Substitutions in a minibinder against a GntR-type helix-turn-helix domain

The starting design was a 70-residue minibinder that lay with two helices and a leading loop against its target, an HTH gntR-type domain-containing protein.

Target sequence: MKFTVNDREPVYIQIIRNIKQKIVTGEIQKGERLPSRREMAVNINVNPNTVQKAYKEMEEMGIINTIKNNQSTITEDDNLISQIRKDLISEATDVFIEQMKAINVPIEEVKDIITKKYI

Starting binder: NIALFLTPNADEHLRQLQPLFLEDLTRLLENLAESGDPKERAQIRQAIRDAREEMREIEEMYKEGKALQQ

Backbone model:
Amino acid sequence: MKFTVNDREPVYIQIIRNIKQKIVTGEIQKGERLPSRREMAVNINVNPNTVQKAYKEMEEMGIINTIKNNQSTITEDDNLISQIRKDLISEATDVFIEQMKAINVPIEEVKDIITKKYI
Amino acid sequence: NIALFLTPNADEHLRQLQPLFLEDLTRLLENLAESGDPKERAQIRQAIRDAREEMREIEEMYKEGKALQQ
């Protein structure tokens, strides 16, 4: 799993977002098994308690399910996956729009920038 | 993964992994005690073996990496 940590947000949020992104792109499949919490902490070199918090929150959101043998698997709920996609889009676009409005970028300039950079 | 054993906080990471392992092992033992299904019980027993093997391998990796740093 590729993962680069920044210091702008709590690390457990970055772990959750990274997993959500991989689910949405299909890099992680429905029903696919995640590494154990210990294995994940070792693989991405992150404090084990932070990984535990991320996994616990993903369980509470229903993104992962942990069965009797402690195996954690990605949800097979298509409605939840669709909502994850919507939330990721909303989160990114809301930040972008807020920042553009903060410096009074006109809407026509925003449209032009997106068209040129998105290609 | 030798890179993990070269980090300056490797001892701290190992120390924090141990309670997580104990928690997982405790949960597995509780689930085994509650299970009546032979297939499920076999899967839980295998998971216990896998968890112990995983932790043993992690401990050996940290020990090897620590020796290389000295």

The binder's first helix ran from the target's Asn45 and Pro48, past Arg38, to Asn70. Its second helix reached from the target's Lys68 to Val42, which the leading loop also touched. All structures and outcomes here were computed, with each effect inferred from a predicted interface and none measured. Every substitution was made in the binder, on the best design so far, called the current lead.

The first mutant, L20Y/R27N/L28R, was predicted to associate less readily than the starting design. In the first helix, Leu20 had rested against the target's Arg37, Arg38 and Gln52, Arg27 against Asn70, and Leu28 against Asn69 and Asn70. The mutant could not be placed reliably. Added bulk at 20 or charge at 28 may have spoiled the fit, but neither was tested alone.

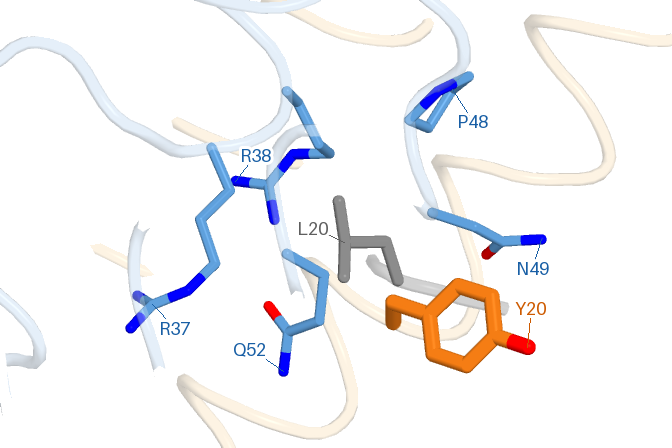
L20Y laid onto the earlier pose near the target's Arg37, Arg38 and Gln52, with the old side chain gray, the new one orange and target residues blue. Dashes in these pictures mark polar contacts in a single prediction; a bond that most other predictions lack is treated as absent in the text.

For D24F, the modelled interface bound worse. The binder's Asp24 had formed a salt bridge with the target's Arg38 and a backbone hydrogen bond to Asn70. Phenylalanine brings a large ring and no negative charge, which probably explains why no dependable pose emerged.

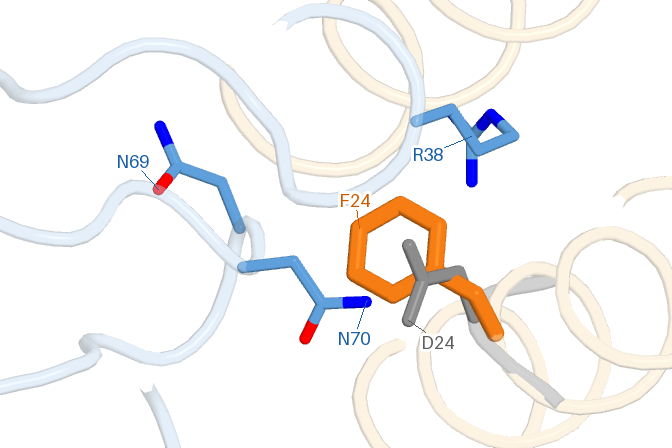
D24F laid onto the earlier pose near the target's Arg38, Asn69 and Asn70.

N9T/F21I/E54I seemed to diminish predicted affinity, and left the binding mode uncertain. The binder's Asn9 had made no lasting contact, while Phe21 had leaned on the target's Arg38. Glu54, in the second helix, had paired with that arginine and hydrogen-bonded to Ser36. Isoleucine can do neither, though the three effects could not be separated.

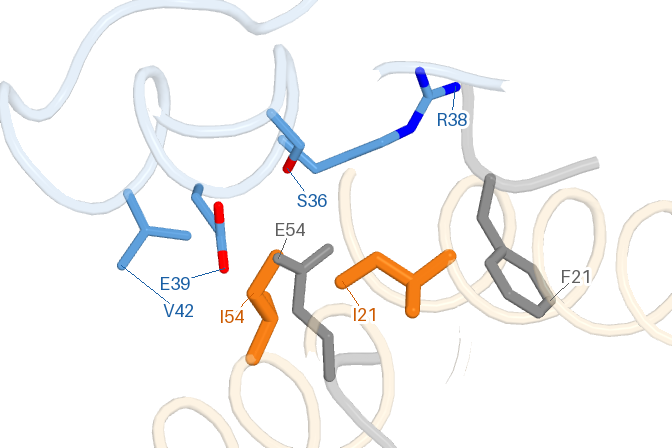
E54I and F21I near the target's Ser36, Arg38, Glu39 and Val42.

In the H13I/L14F/L17A mutant, predicted recognition was about the same, and the current lead stayed. Ile13 gave up the histidine's hydrogen bond to the target's Asn45 but lay against Asn45 and Pro48. Ala17 kept contact with Arg38 and lost Pro48, while position 14 stayed out of the interface. The binder's Gln16 gained a hydrogen bond to the target's Asn49 backbone, so gains and losses may have cancelled.

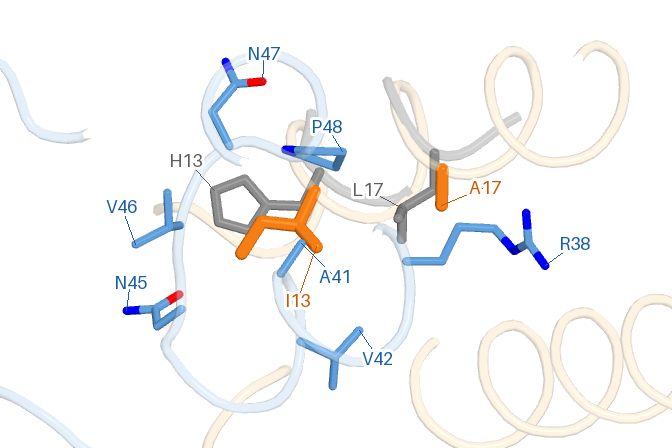
H13I and L17A near the target's Arg38, Asn45 and Pro48.

R27K gave computed binding on par with the current lead and was not kept. The binder's Arg27 had touched the target's Asn70 while sitting near the like charge of Arg37. Lysine only grazed Asn70, suggesting that this contact contributed little.

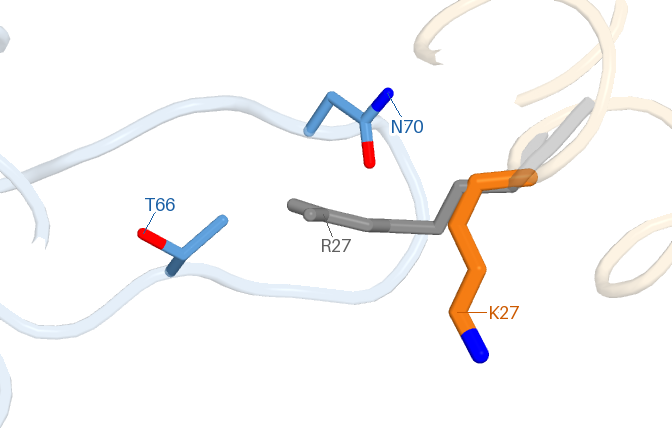
R27K near the target's Thr66 and Asn70.

L28A/I44K/E54R was expected to associate less readily, and produced no trustworthy pose. It shortened the binder's Leu28, which had covered the target's Asn69 and Asn70. It also put positive charges where Ile44 had met the target's Lys68 and Glu54 had met Arg38. Repulsion was a plausible cause, though no one substitution could be blamed.

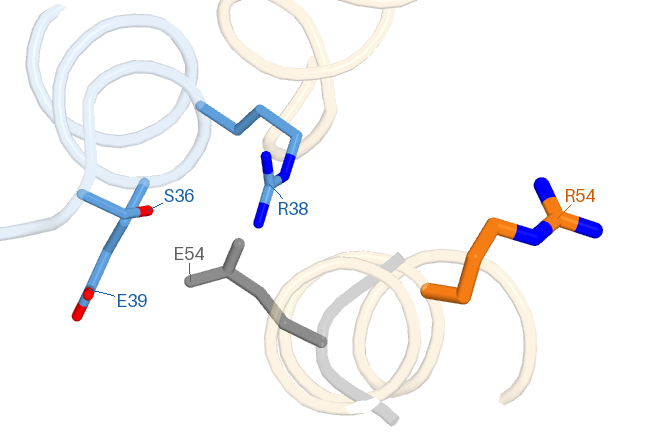
E54R laid onto the earlier pose near the target's Ser36, Arg38 and Glu39.

With H13N, the modelled interface bound far better, and this mutant became the current lead. The binder's histidine had engaged the target's Asn45 and Val46, whereas the smaller asparagine settled against Pro48. The binder's Leu4 now reached Ala41 and made a backbone hydrogen bond to Asn45, and Gln16 bonded to the Asn49 backbone. The smaller polar side chain may have let its neighbours seat more closely.

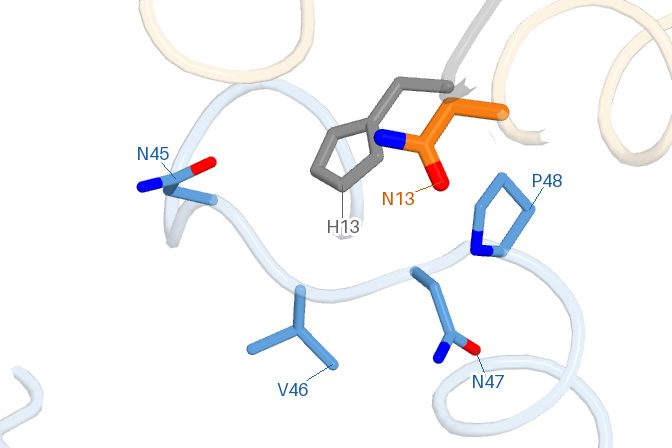
H13N near the target's Asn45, Val46, Asn47 and Pro48.

D24Q/I44V/E54A seemed to reduce predicted affinity sharply, leaving no credible pose. In the current lead, Asp24 bridged to the target's Arg37 and Arg38, Glu54 to Arg38, and Ile44 touched Lys68. Neutralizing both acids was the likeliest cause, although the shorter valine may have contributed.

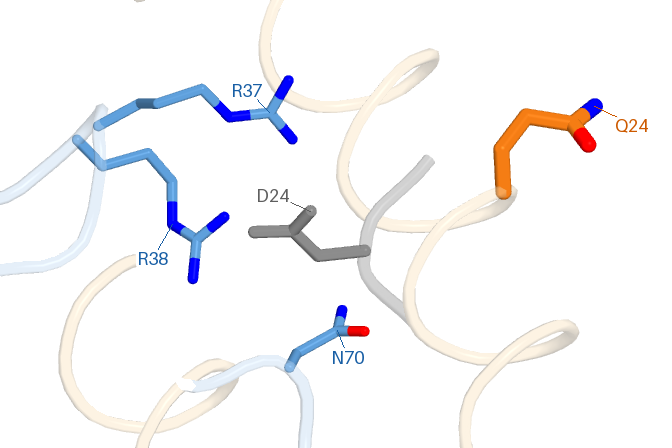
D24Q laid onto the earlier pose near the target's Arg37, Arg38 and Asn70.

In the N1Q mutant, predicted recognition was much poorer. Asn1, at the tip of the binder's loop, had hydrogen-bonded to the backbone of the target's Val42 and Asn43. Glutamine merely rested on Val42, and the binder's Leu20 lost a backbone hydrogen bond to Arg38. It carries the same amide one carbon farther out, which apparently spoiled the geometry.

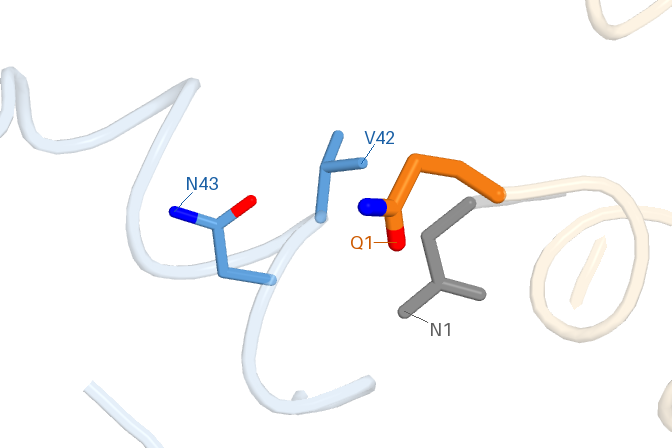
N1Q near the target's Val42 and Asn43.

For E40S, computed binding was far weaker than that of the current lead, and the pose was unresolved. Glu40, in the binder's second helix, had lain against the target's Lys68 without a salt bridge. Serine is shorter, uncharged and less favorable in a helix, so lost packing, attraction or helix stability could each have mattered.

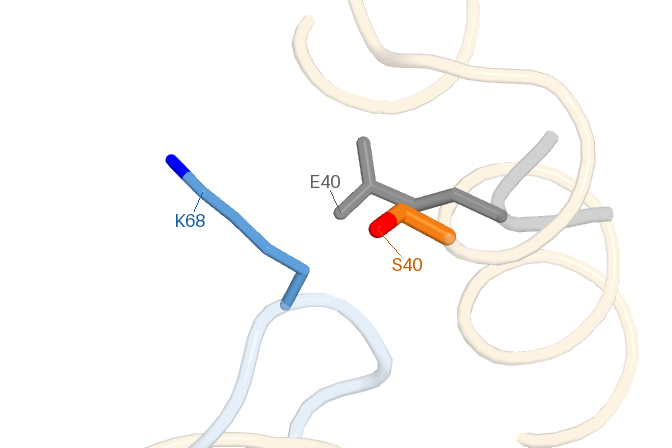
E40S laid onto the earlier pose near the target's Lys68.

L6M/P19E/P38E was predicted to associate far more readily, and became the current lead with H13N retained. These positions, in the binder's loop, first helix and second helix respectively, made no lasting target contact before or after. Elsewhere, Asn13 and Gln16 gained hydrogen bonds to the target's Asn47, and Leu20 regained contact with Arg38. The effect was presumably indirect. Replacing prolines may have steadied the helices, or the added acids may have suited a basic target surface, but no substitution was isolated.

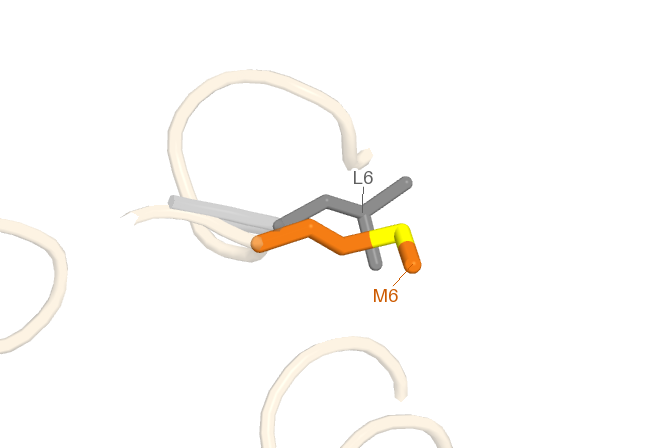
L6M, with no target residue close enough to be drawn.

With E54K, the modelled interface bound worse. The binder's lysine formed a salt bridge with the target's Glu39, whose charge had opposed the original glutamate, but gave up the bonds to Ser36 and Arg38. Those seemed the more valuable partners, consistent with the weaker predictions for every mutant that replaced Glu54.

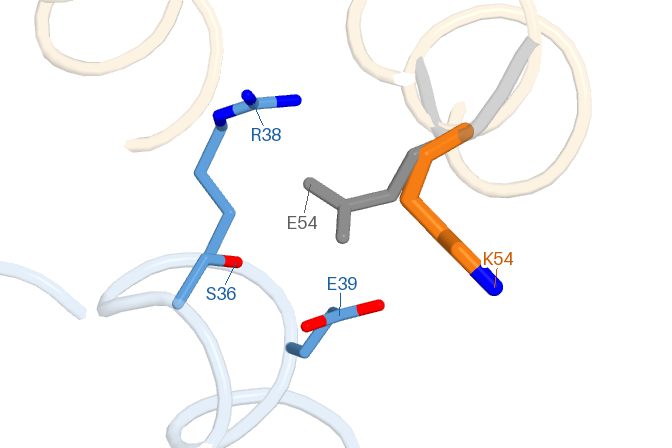
E54K near the target's Ser36, Arg38 and Glu39.

N13H/Q16M/F21Y seemed to lower predicted affinity greatly. The binder's His13 and Met16 still touched the target's Pro48, but both positions lost their hydrogen bonds to Asn47, and Met16 also lost Asn49. Tyr21 lay on Arg38 as phenylalanine had. The earlier H13N result suggested that restoring histidine accounted for part of the decline, and methionine lacks the amide that Gln16 had used.

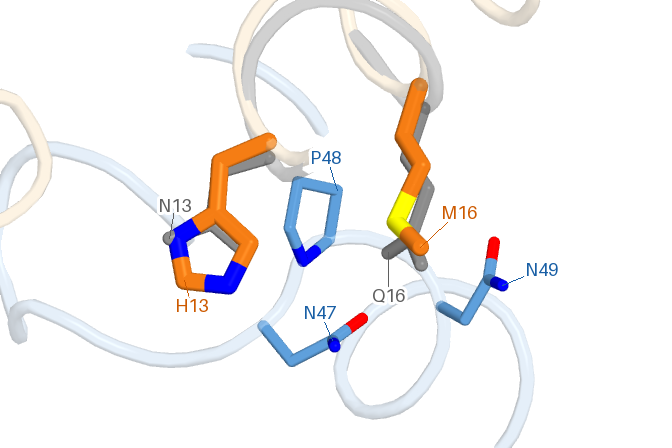
Q16M and N13H near the target's Asn47, Pro48 and Asn49.

In the A3I mutant, predicted recognition was essentially intact, and the current lead stood. The binder's Ala3 had only brushed the target's Asn45, and isoleucine made fuller contact. However, Leu4 lost Ala41 and Asp24 lost its salt bridge to the target's Arg37, perhaps offsetting any benefit.

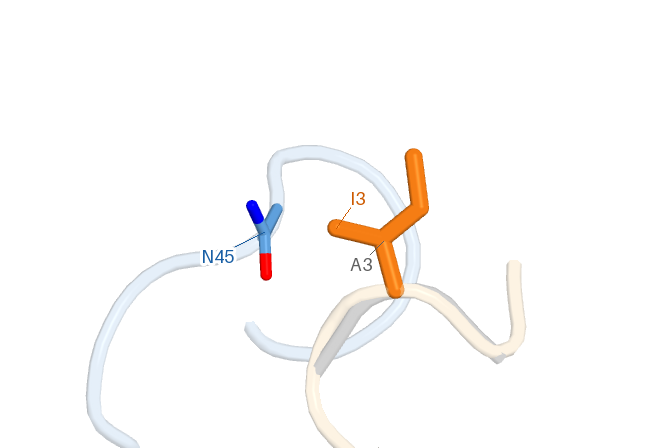
A3I near the target's Asn45.

For L17Q, computed binding was weaker than that of the current lead. The binder's glutamine kept leucine's contacts with the target's Arg38 and Pro48 and added a hydrogen bond to the Arg38 backbone. Yet Gln16 lost its bond to Asn47, and Leu4 and Ile58 lost packing on Asn45 and Val42 respectively. The new bond may not have repaid the cost of putting a polar group in a site suited to nonpolar packing.

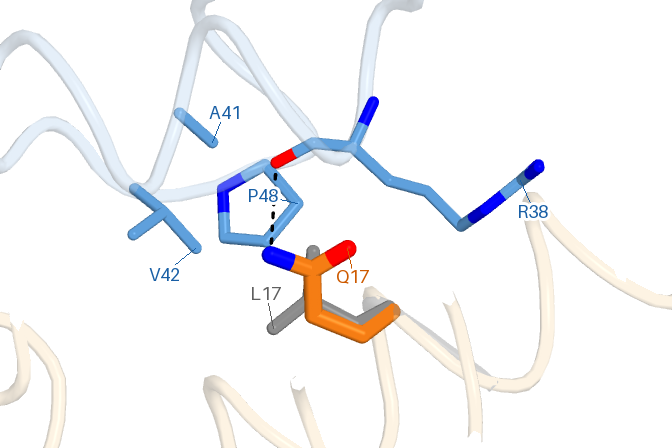
L17Q near the target's Arg38, Ala41, Val42 and Pro48.

L17Y was expected to associate far less readily. The binder's tyrosine kept the target's Arg38 and Pro48, reached Ala41 and Val42, and hydrogen-bonded to the Val42 backbone. Meanwhile Asn1 lost packing on Val42, and Leu4 lost both Ala41 and its backbone bond to Asn45. The ring probably crowded the binder's own loop, a problem the smaller alanine would not have posed.

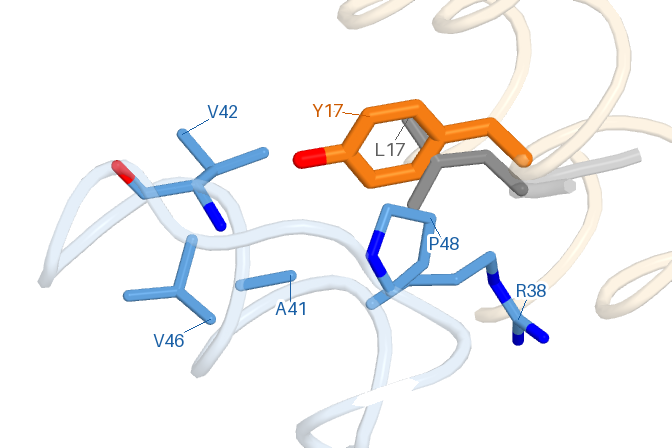
L17Y near the target's Arg38, Ala41, Val42, Val46 and Pro48.

The best design overall was L6M/H13N/P19E/P38E. It had a confidently modelled interface and was predicted to bind far better than the start.

Final binder: NIALFMTPNADENLRQLQELFLEDLTRLLENLAESGDEKERAQIRQAIRDAREEMREIEEMYKEGKALQQ

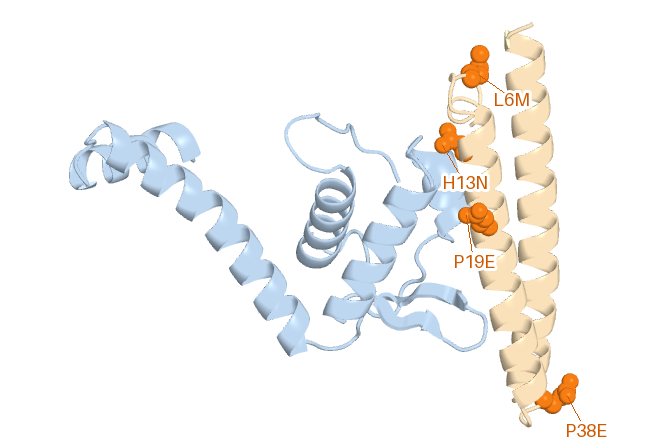
The final complex, with the target pale blue, the binder pale orange and side chains that differ from the start as orange spheres.

Taken together, the predictions favored acids at binder positions 24 and 54, flanking the target's Arg38, and glutamate at 40 beside Lys68. They favored amides of the right length, with asparagine at 1 for the target's Val42 and Asn43 backbone, and asparagine at 13 and glutamine at 16 for Asn47. Moderately sized nonpolar side chains suited position 17, against Arg38 and Pro48. Leu4, Leu20, Phe21, Leu28 and Ile44 supplied further packing in the binder, though none was tested alone. Met6, Glu19 and Glu38 were favored as a group, away from the interface, while positions 3 and 27 tolerated the single substitutions tried.

The predictions argued against removing or reversing the interface acids, lengthening the side chain at 1, restoring histidine at 13, or placing a polar or bulky residue at 17. A new hydrogen bond or salt bridge was no advantage when it cost the contacts already holding the binder in place.